The binder covers a face of the target built mainly from two helices and the loops beside them. It is a mixed surface: greasy patches where nonpolar and aromatic side chains can bury themselves, set among glutamates, glutamines and basic residues that call for polar or charged partners. The target is a response regulatory domain-containing protein from unclassified Candidatus Omnitrophota, and the binder is a nanobody. Both the structures and the effects on binding were computed, the latter from a structure prediction model's scoring of the interface; nothing was measured. Residues are numbered sequentially along each chain shown.

Target: MNTEHVVHHRKKRILAVDDDGLVRRSLEILLREAGYDPTVASNGQEALGFLVQRHFDLLITDIRMPGMDGLQVIQAVRQYCHEMKKQPIPEIVLTAYNDEQVRQSAIRLGVREFLLKPFKVDEFLKVLDRNLSR

Starting binder, the first parent sequence: QVQLQESGGGLVQAGGSLRLSCAASGRTSSIGLTGWFRQAPGTEREFVAAIFRKSGITYYADSVKGRFTISIDKAKNTVYLQMNSLKPEDTAVYYCAANTPDDDGEYYVYWGQGTQVTVSS

Predicted structure:
Amino acid sequence: MNTEHVVHHRKKRILAVDDDGLVRRSLEILLREAGYDPTVASNGQEALGFLVQRHFDLLITDIRMPGMDGLQVIQAVRQYCHEMKKQPIPEIVLTAYNDEQVRQSAIRLGVREFLLKPFKVDEFLKVLDRNLSR
Amino acid sequence: QVQLQESGGGLVQAGGSLRLSCAASGRTSSIGLTGWFRQAPGTEREFVAAIFRKSGITYYADSVKGRFTISIDKAKNTVYLQMNSLKPEDTAVYYCAANTPDDDGEYYVYWGQGTQVTVSS
């Protein structure tokens, strides 16, 4: 395979939203070590502020957050993509074992990817790879 | 393809107001998002506010929320930044910038020349 004409591509940029500081730090470390460019936000409003400043290739969000919740973040990102005539970006919802109502709400919204907290690293990396390998 | 020109900068006392204009020419219907950025000497350029052309939805940096208002006049192809309750720390060169659908790499690809805002105490 001749790679000399491959444009030097930028790292995939991931927006990750979670109000738990330990989760944010874990996501940031794991994403960076896997070769991604993470931006972490502690709430939905901060996440939207990043959204209008730079391009993102994937959204990871917790749902249960004070103020703007993760479903509202997902809807705002989808509206952003629609306004900019961009393809929708993949979404991964973080959930706990006992959050079936949250999972069902996200499924009704059309979310297809879920990760359980606490993270299994190998599962996390597999989900990222299948949503960003294109 | 798109050209942007800022105007409306100047010297103002703290507590005062200014309105900046960003006039767009060229293929202006291709603009999806217009933003204002600012840069003080010795600092990195920082985001101030943005507006979607079609929907009119707006976003603001925390430092200017409640004091600045971004708006658009589609007929004039002009985006405004109304700056109220100005503080000395708002002193900077203000740039407007635009993004179009399908832009790659750099998010804001069209930039104006900048307009100086100076807020004296």

In the starting model, the binder's Phe47, Tyr59 and Tyr107 lay against target Val52, with Tyr59 also reaching Leu48. Binder Phe52 covered Tyr80, Glu83 and Met84, while Ser55 hydrogen-bonded to Glu83. Each round below was compared with the parent sequence of that moment, which changed only when a swap was carried forward.

Round one tested G32D + S55K. The complex between the target and this variant was predicted to bind less tightly than the parent sequence, so it was set aside. Gly32 had only grazed target Met84, and Ser55 had held Glu83 by a hydrogen bond. The variant gave no pose that could be trusted. Lysine's charge should suit a glutamate, so its greater length may have been the difficulty, though the pair leaves the blame undivided.

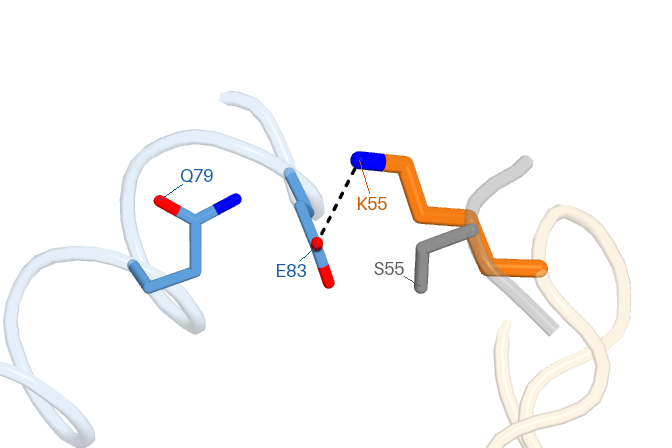
Close-up of S55K beside target Gln79 and Glu83, with the old side chain in gray, the new one in orange and the target's residues in blue. In every panel, a dashed line is a polar contact in that particular model; a bond that most other predictions lack is treated as absent in the text.

Round two. Change: G32M + S55I. Predicted effect on the binder's hold on the target: looser. The parent sequence stayed. The same two positions were involved, and again the model did not settle on a reliable arrangement. Isoleucine cannot make the side-chain hydrogen bond that Ser55 gave to target Glu83, and it is bulkier, which probably hurt; methionine's share is unknown.

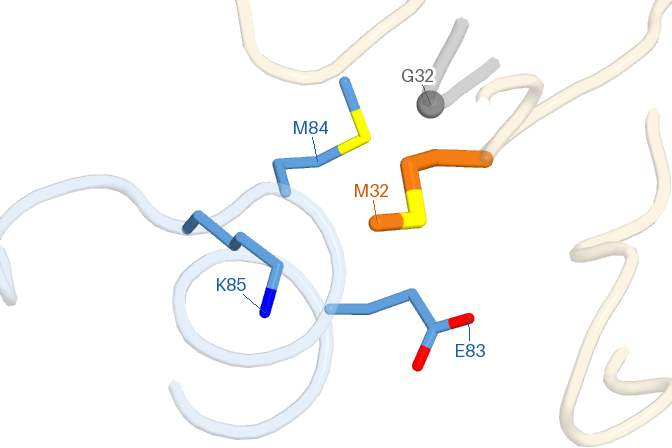
Close-up of G32M near target Glu83, Met84 and Lys85.

Round three tested Y108W, and this variant was predicted to lose affinity for the target. It was not kept. In the parent sequence the Tyr108 side chain hydrogen-bonded to the backbone of target Val52 and rested on Gln53. With tryptophan the interface could not be modelled with confidence. The larger ring system was probably too big for this spot.

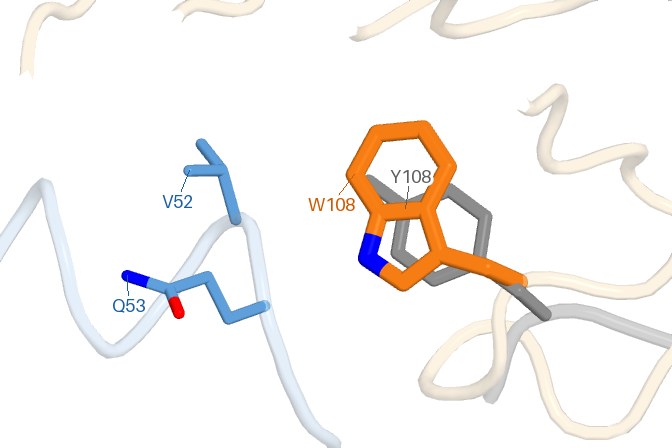
Close-up of Y108W at target Val52 and Gln53.

Round four tested P101E + Y107G. The complex between the target and this variant was predicted to be held less tightly than with the parent sequence, which therefore stood. Pro101 had lain against target Met84 and Lys85. Tyr107 had spread over Val52, Gln53, Arg54, His55 and Tyr80, with a hydrogen bond to Tyr80. No dependable pose replaced these contacts. A charged glutamate is a poor match for greasy Met84, which may have contributed, but the two swaps were not separated.

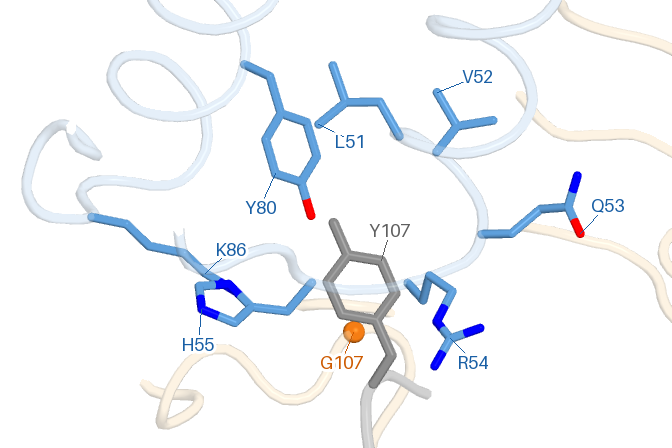
Close-up of Y107G among target Leu51, Val52, Gln53, Arg54, His55, Tyr80 and Lys86.

Round five. Change: F52N + E106D. Predicted effect on the binder's hold on the target: tighter. The pair was carried forward. Phe52 gave up its cover of target Tyr80, Glu83 and Met84, and Asn52 hydrogen-bonded to Glu83 instead. Binder Leu33 now met Tyr80, although Asn99 lost Met84 and binder Asp62 came near Glu46, a like charge. Residue 106 had no lasting contact before or after. The likeliest reason for the gain is that a polar side chain answers Glu83 better than a greasy ring does.

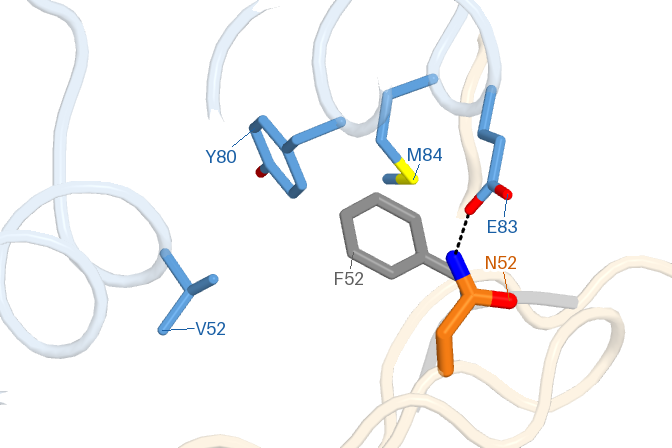
Close-up of F52N facing target Val52, Tyr80, Glu83 and Met84.

Round six tested I57T, which was predicted to gain a large amount of affinity for the target. It became part of the parent sequence. Ile57 had made only light contact with target Gln79 and Glu83, and Thr57 touched Glu83 just as lightly. The contacts therefore do not account for so big an effect. Threonine is smaller and more polar, which probably suits this polar neighborhood.

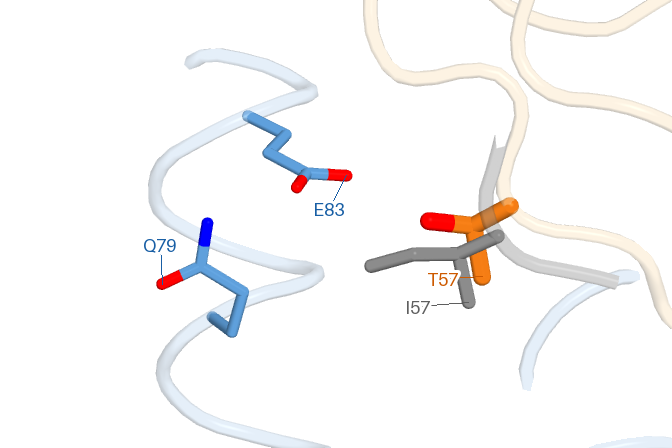
Close-up of I57T beside target Gln79 and Glu83.

Round seven tested A50L + T57S. The complex between the target and this variant was predicted to bind less tightly than the parent sequence, and the swaps were dropped. Leu50 did gain ground, pressing on target Leu48 and Val52 where Ala50 had only brushed Val52. Ser57 moved its light touch from Glu83 to Gln79. But the whole binder shifted: Phe47 lost Val52 and Gln53, and Leu33 lost Met84, while Leu33 and Phe37 picked up other contacts. The bulk of leucine may have forced that shift.

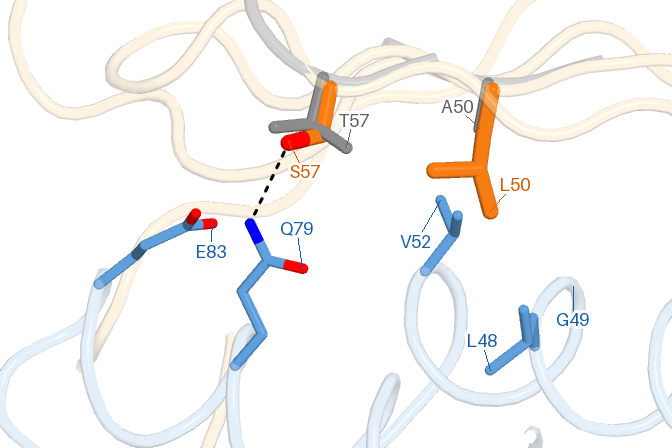
Close-up of A50L and T57S near target Leu48, Gly49, Val52, Gln79 and Glu83, with the old binder laid onto the new pose.

Round eight. Change: N52G + N99S. Predicted effect on the binder's hold on the target: much looser. The parent sequence was retained. Asn52 had hydrogen-bonded to target Glu83; glycine, with no side chain to offer, merely grazed it. Residue 99 touched Met84 lightly either way. Thr57 gained a hydrogen bond to Gln79, while Tyr59 lost Leu48. The missing polar side chain at position 52 is a plausible cause, though N99S came with it.

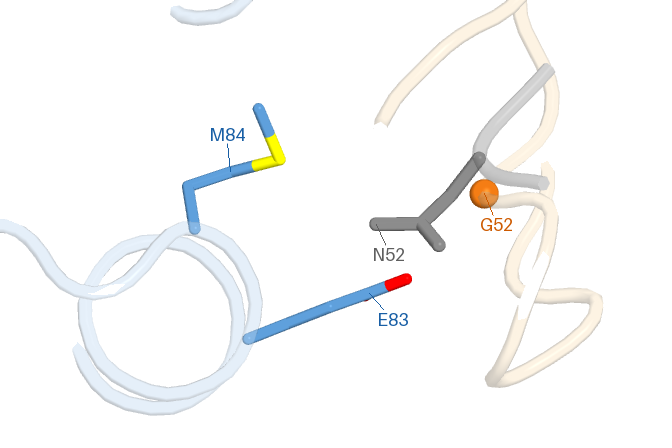
Close-up of N52G at target Glu83 and Met84.

Round nine tested P101L + V109A, and this variant was predicted to gain affinity for the target. Both swaps were carried forward. Pro101 and Leu101 each rested on target Met84, and residue 109 had no lasting contact in either form. The contact lists thus leave the gain unexplained. Leucine's flexible, greasy side chain may simply fit against methionine better.

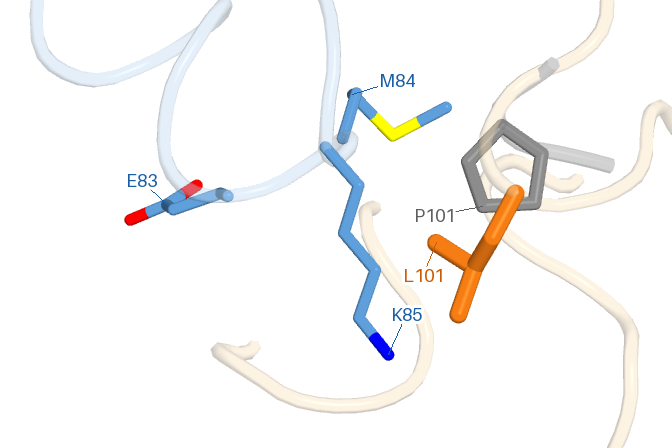
Close-up of P101L near target Glu83, Met84 and Lys85.

Round ten tested Y107G + Y108F. The complex between the target and this variant was predicted to bind more tightly than the parent sequence, and the pair was adopted. Much was given up: Tyr107's broad contacts and its hydrogen bond to target Tyr80, and Tyr108's bond to the Val52 backbone. In return, Gly107 paired backbone to backbone with Gln53, the backbone of binder Tyr60 bonded to Gln45, Phe37 reached Gln53, and Asp106 formed a salt bridge with Arg13. That opposite-charge pairing may have outweighed the losses, but the two swaps cannot be told apart.

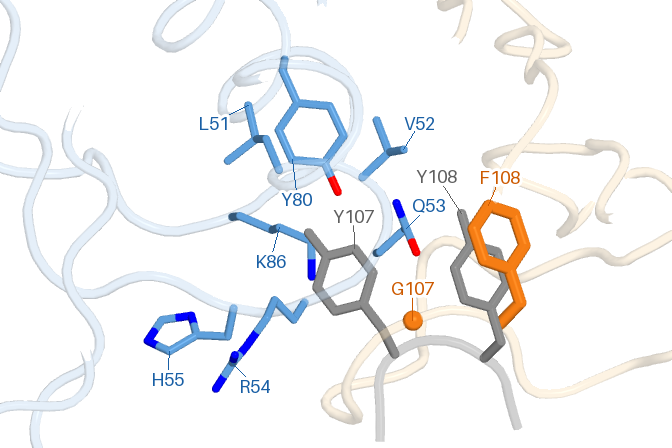
Close-up of Y107G and Y108F among target Leu51, Val52, Gln53, Arg54, His55, Tyr80 and Lys86.

Round eleven. Change: Y59L. Predicted effect on the binder's hold on the target: much looser. It was not kept. Tyr59 had lain against target Leu48 and Val52, and with leucine the model found no convincing pose. Leucine is greasy too, so greasiness alone seems not to be enough; the lost aromatic ring probably mattered.

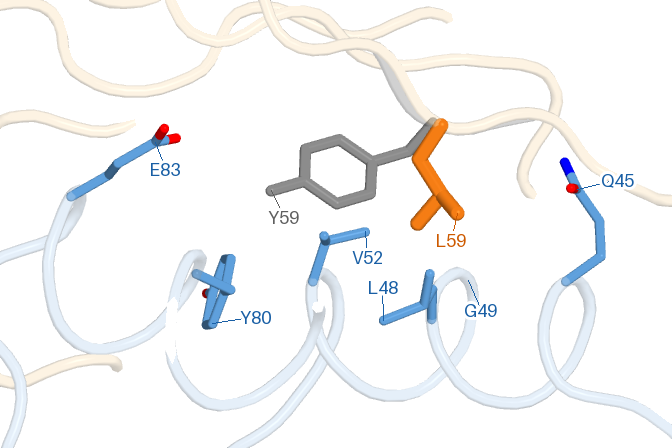
Close-up of Y59L near target Gln45, Leu48, Gly49, Val52, Tyr80 and Glu83, with the variant laid onto the earlier design's pose.

Round twelve tested Y59L + L101R, which was predicted to lose a great deal of affinity for the target. The parent sequence was unchanged. Tyr59's contacts with target Leu48 and Val52 and Leu101's with Met84 were replaced by nothing reliable. Y59L had already failed alone, so this pair says little about arginine, although a charge is an unlikely partner for Met84.

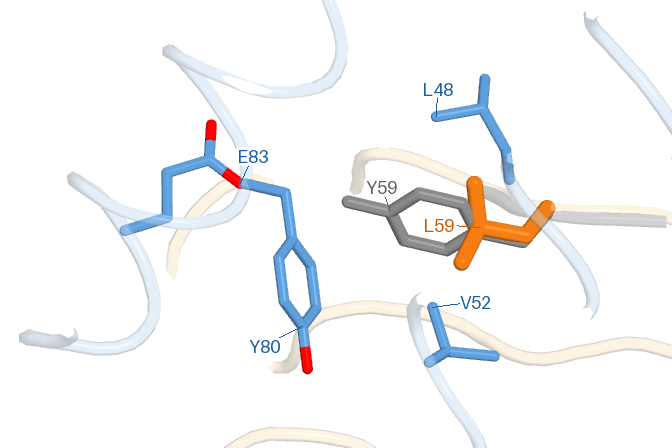
Close-up of Y59L by target Leu48, Val52, Tyr80 and Glu83, with the variant laid onto the earlier design's pose.

Round thirteen tested Y59H. The complex between the target and this variant was predicted to bind much less tightly than the parent sequence, so the swap was rejected. Once more the pose around target Leu48 and Val52 was lost. Histidine keeps an aromatic ring, but a smaller and more polar one, probably a weaker match for those two greasy residues.

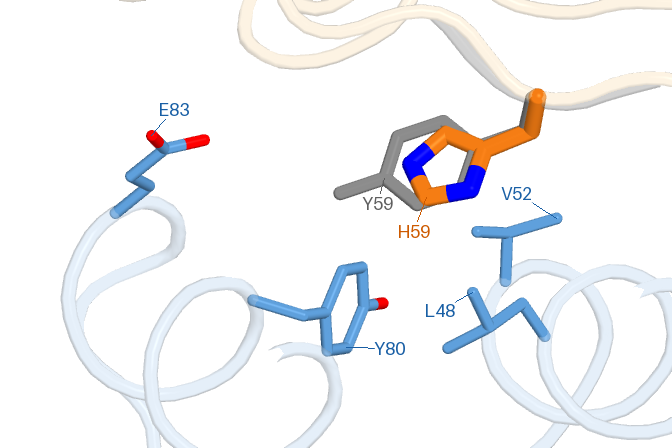
Close-up of Y59H by target Leu48, Val52, Tyr80 and Glu83, with the variant laid onto the earlier design's pose.

Round fourteen. Change: Y59N + N99G. Predicted effect on the binder's hold on the target: much looser. The parent sequence stayed in place. Asparagine is small and polar, ill suited to target Leu48 and Val52, and no trustworthy interface was modelled. Asn99 had only skimmed Met84, so its loss looks the lesser one, though this was not tested separately.

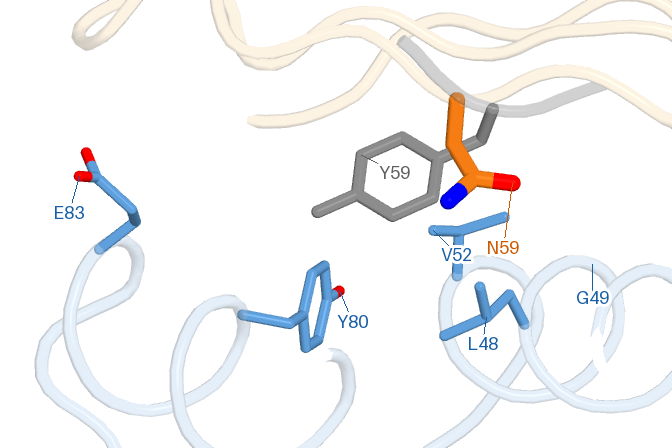
Close-up of Y59N near target Leu48, Gly49, Val52, Tyr80 and Glu83.

Round fifteen tested T57I + Y59F, and this variant was predicted to lose a great deal of affinity for the target. Neither swap was kept. By now Thr57 hydrogen-bonded to target Glu83, which isoleucine cannot do. Phenylalanine keeps the ring of Tyr59 and drops only its hydroxyl. The pose became unreliable, and the lost polar group at 57 may explain it, but a need for the hydroxyl at 59 cannot be excluded.

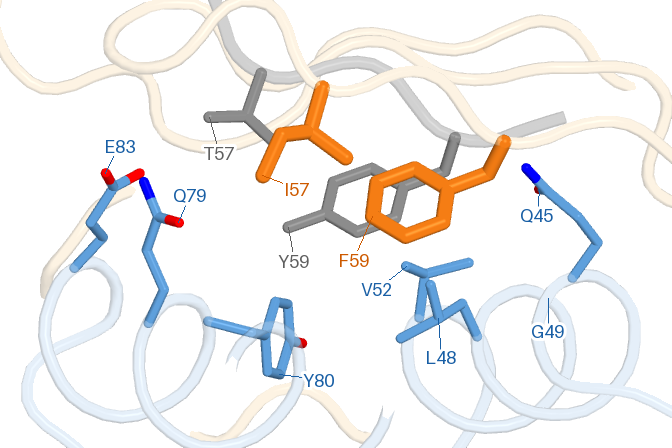
Close-up of Y59F and T57I among target Gln45, Leu48, Gly49, Val52, Gln79, Tyr80 and Glu83.

Round sixteen tested Y59W + D106P. The complex between the target and this variant was predicted to bind much less tightly than the parent sequence, which was left as it was. Asp106 had a salt bridge with target Arg13, contact with Arg54 and a side-chain hydrogen bond to the backbone of His55. Proline has no charge to offer Arg13, and tryptophan is larger than tyrosine. Either could have cost the pose.

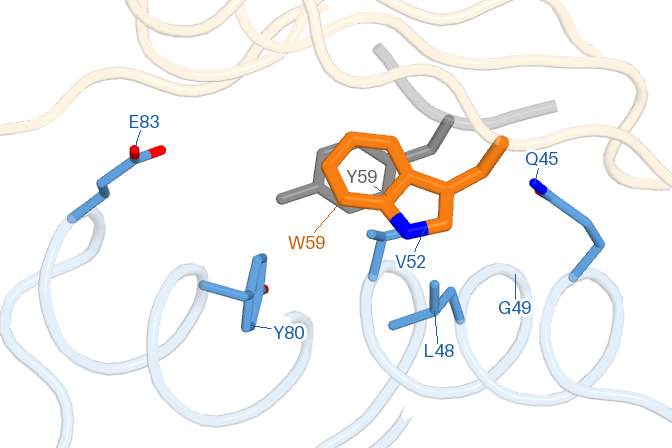
Close-up of Y59W near target Gln45, Leu48, Gly49, Val52, Tyr80 and Glu83.

Round seventeen. Change: D106T. Predicted effect on the binder's hold on the target: looser. The swap was not carried forward. Here the pose survived, so the comparison is clearer: Thr106 still lay against target Arg54 and His55, but the salt bridge with Arg13 and the hydrogen bond to the His55 backbone were gone. The missing negative charge is the likely reason.

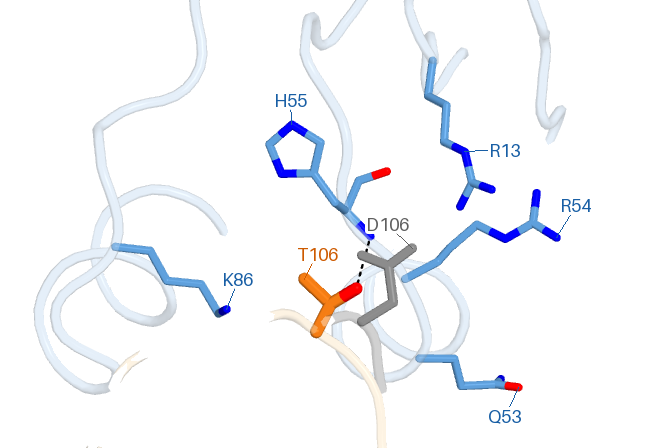
Close-up of D106T among target Arg13, Gln53, Arg54, His55 and Lys86.

Round eighteen tested D106W + F108W, which was predicted to lose a great deal of affinity for the target. The parent sequence held. Tryptophan at 106 could not replace the charge facing target Arg13, and at 108 it put a larger group where Phe108 had only skimmed Val52. No credible pose emerged. Both the lost charge and the added bulk may have contributed.

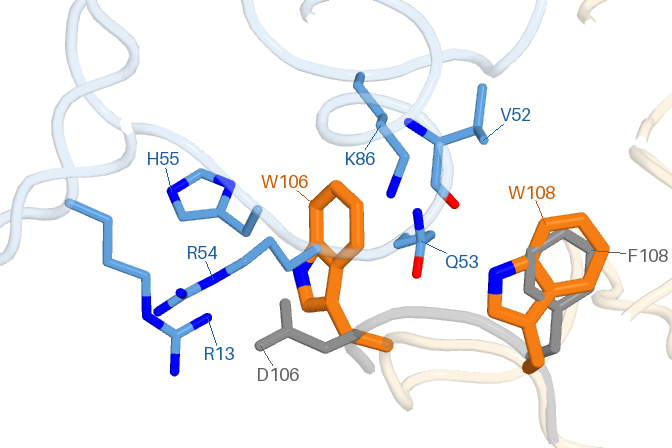
Close-up of D106W and F108W near target Arg13, Val52, Gln53, Arg54, His55 and Lys86, with the variant laid onto the earlier design's pose.

The best design overall was therefore the parent sequence set in round ten, carrying F52N + I57T + P101L + E106D + Y107G + Y108F + V109A. It was predicted to bind far more tightly than the starting binder, with a confidently modelled interface.

Final binder: QVQLQESGGGLVQAGGSLRLSCAASGRTSSIGLTGWFRQAPGTEREFVAAINRKSGTTYYADSVKGRFTISIDKAKNTVYLQMNSLKPEDTAVYYCAANTLDDDGDGFAYWGQGTQVTVSS

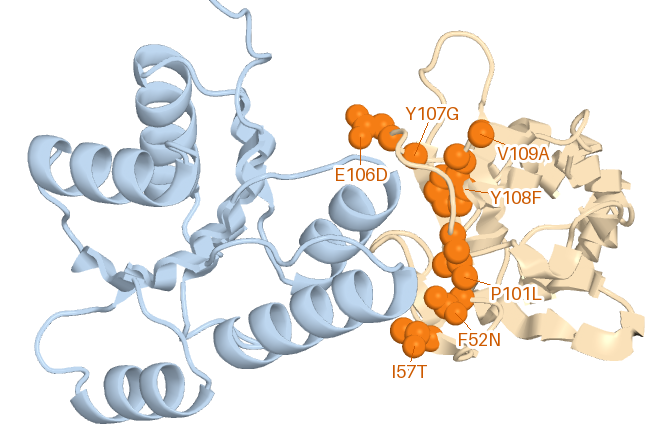
The whole final complex, with the target in pale blue, the binder in pale orange and the side chains that differ from the start as orange spheres.

For this target, the predictions favor a binder that keeps Tyr59 against Leu48 and Val52. Leucine and histidine each failed there alone, and asparagine, phenylalanine and tryptophan failed alongside other swaps. Around Glu83 they favor small polar side chains: threonine at 57, where the gain was isolated and large, and, less certainly, asparagine at 52 and serine at 55. Isoleucine at 57, glycine at 52, and lysine or isoleucine at 55 are best avoided.

At 106 the favored residue is aspartate, facing Arg13; threonine alone weakened the predicted hold. Position 101 seems to want a greasy side chain against Met84, with leucine the best seen and charged residues doubtful, since each was tested in a pair. At 108, phenylalanine was tolerated and tryptophan is to be avoided. Glycine at 107 belongs to the best design, but it failed beside P101E and succeeded beside Y108F, so its own worth remains open.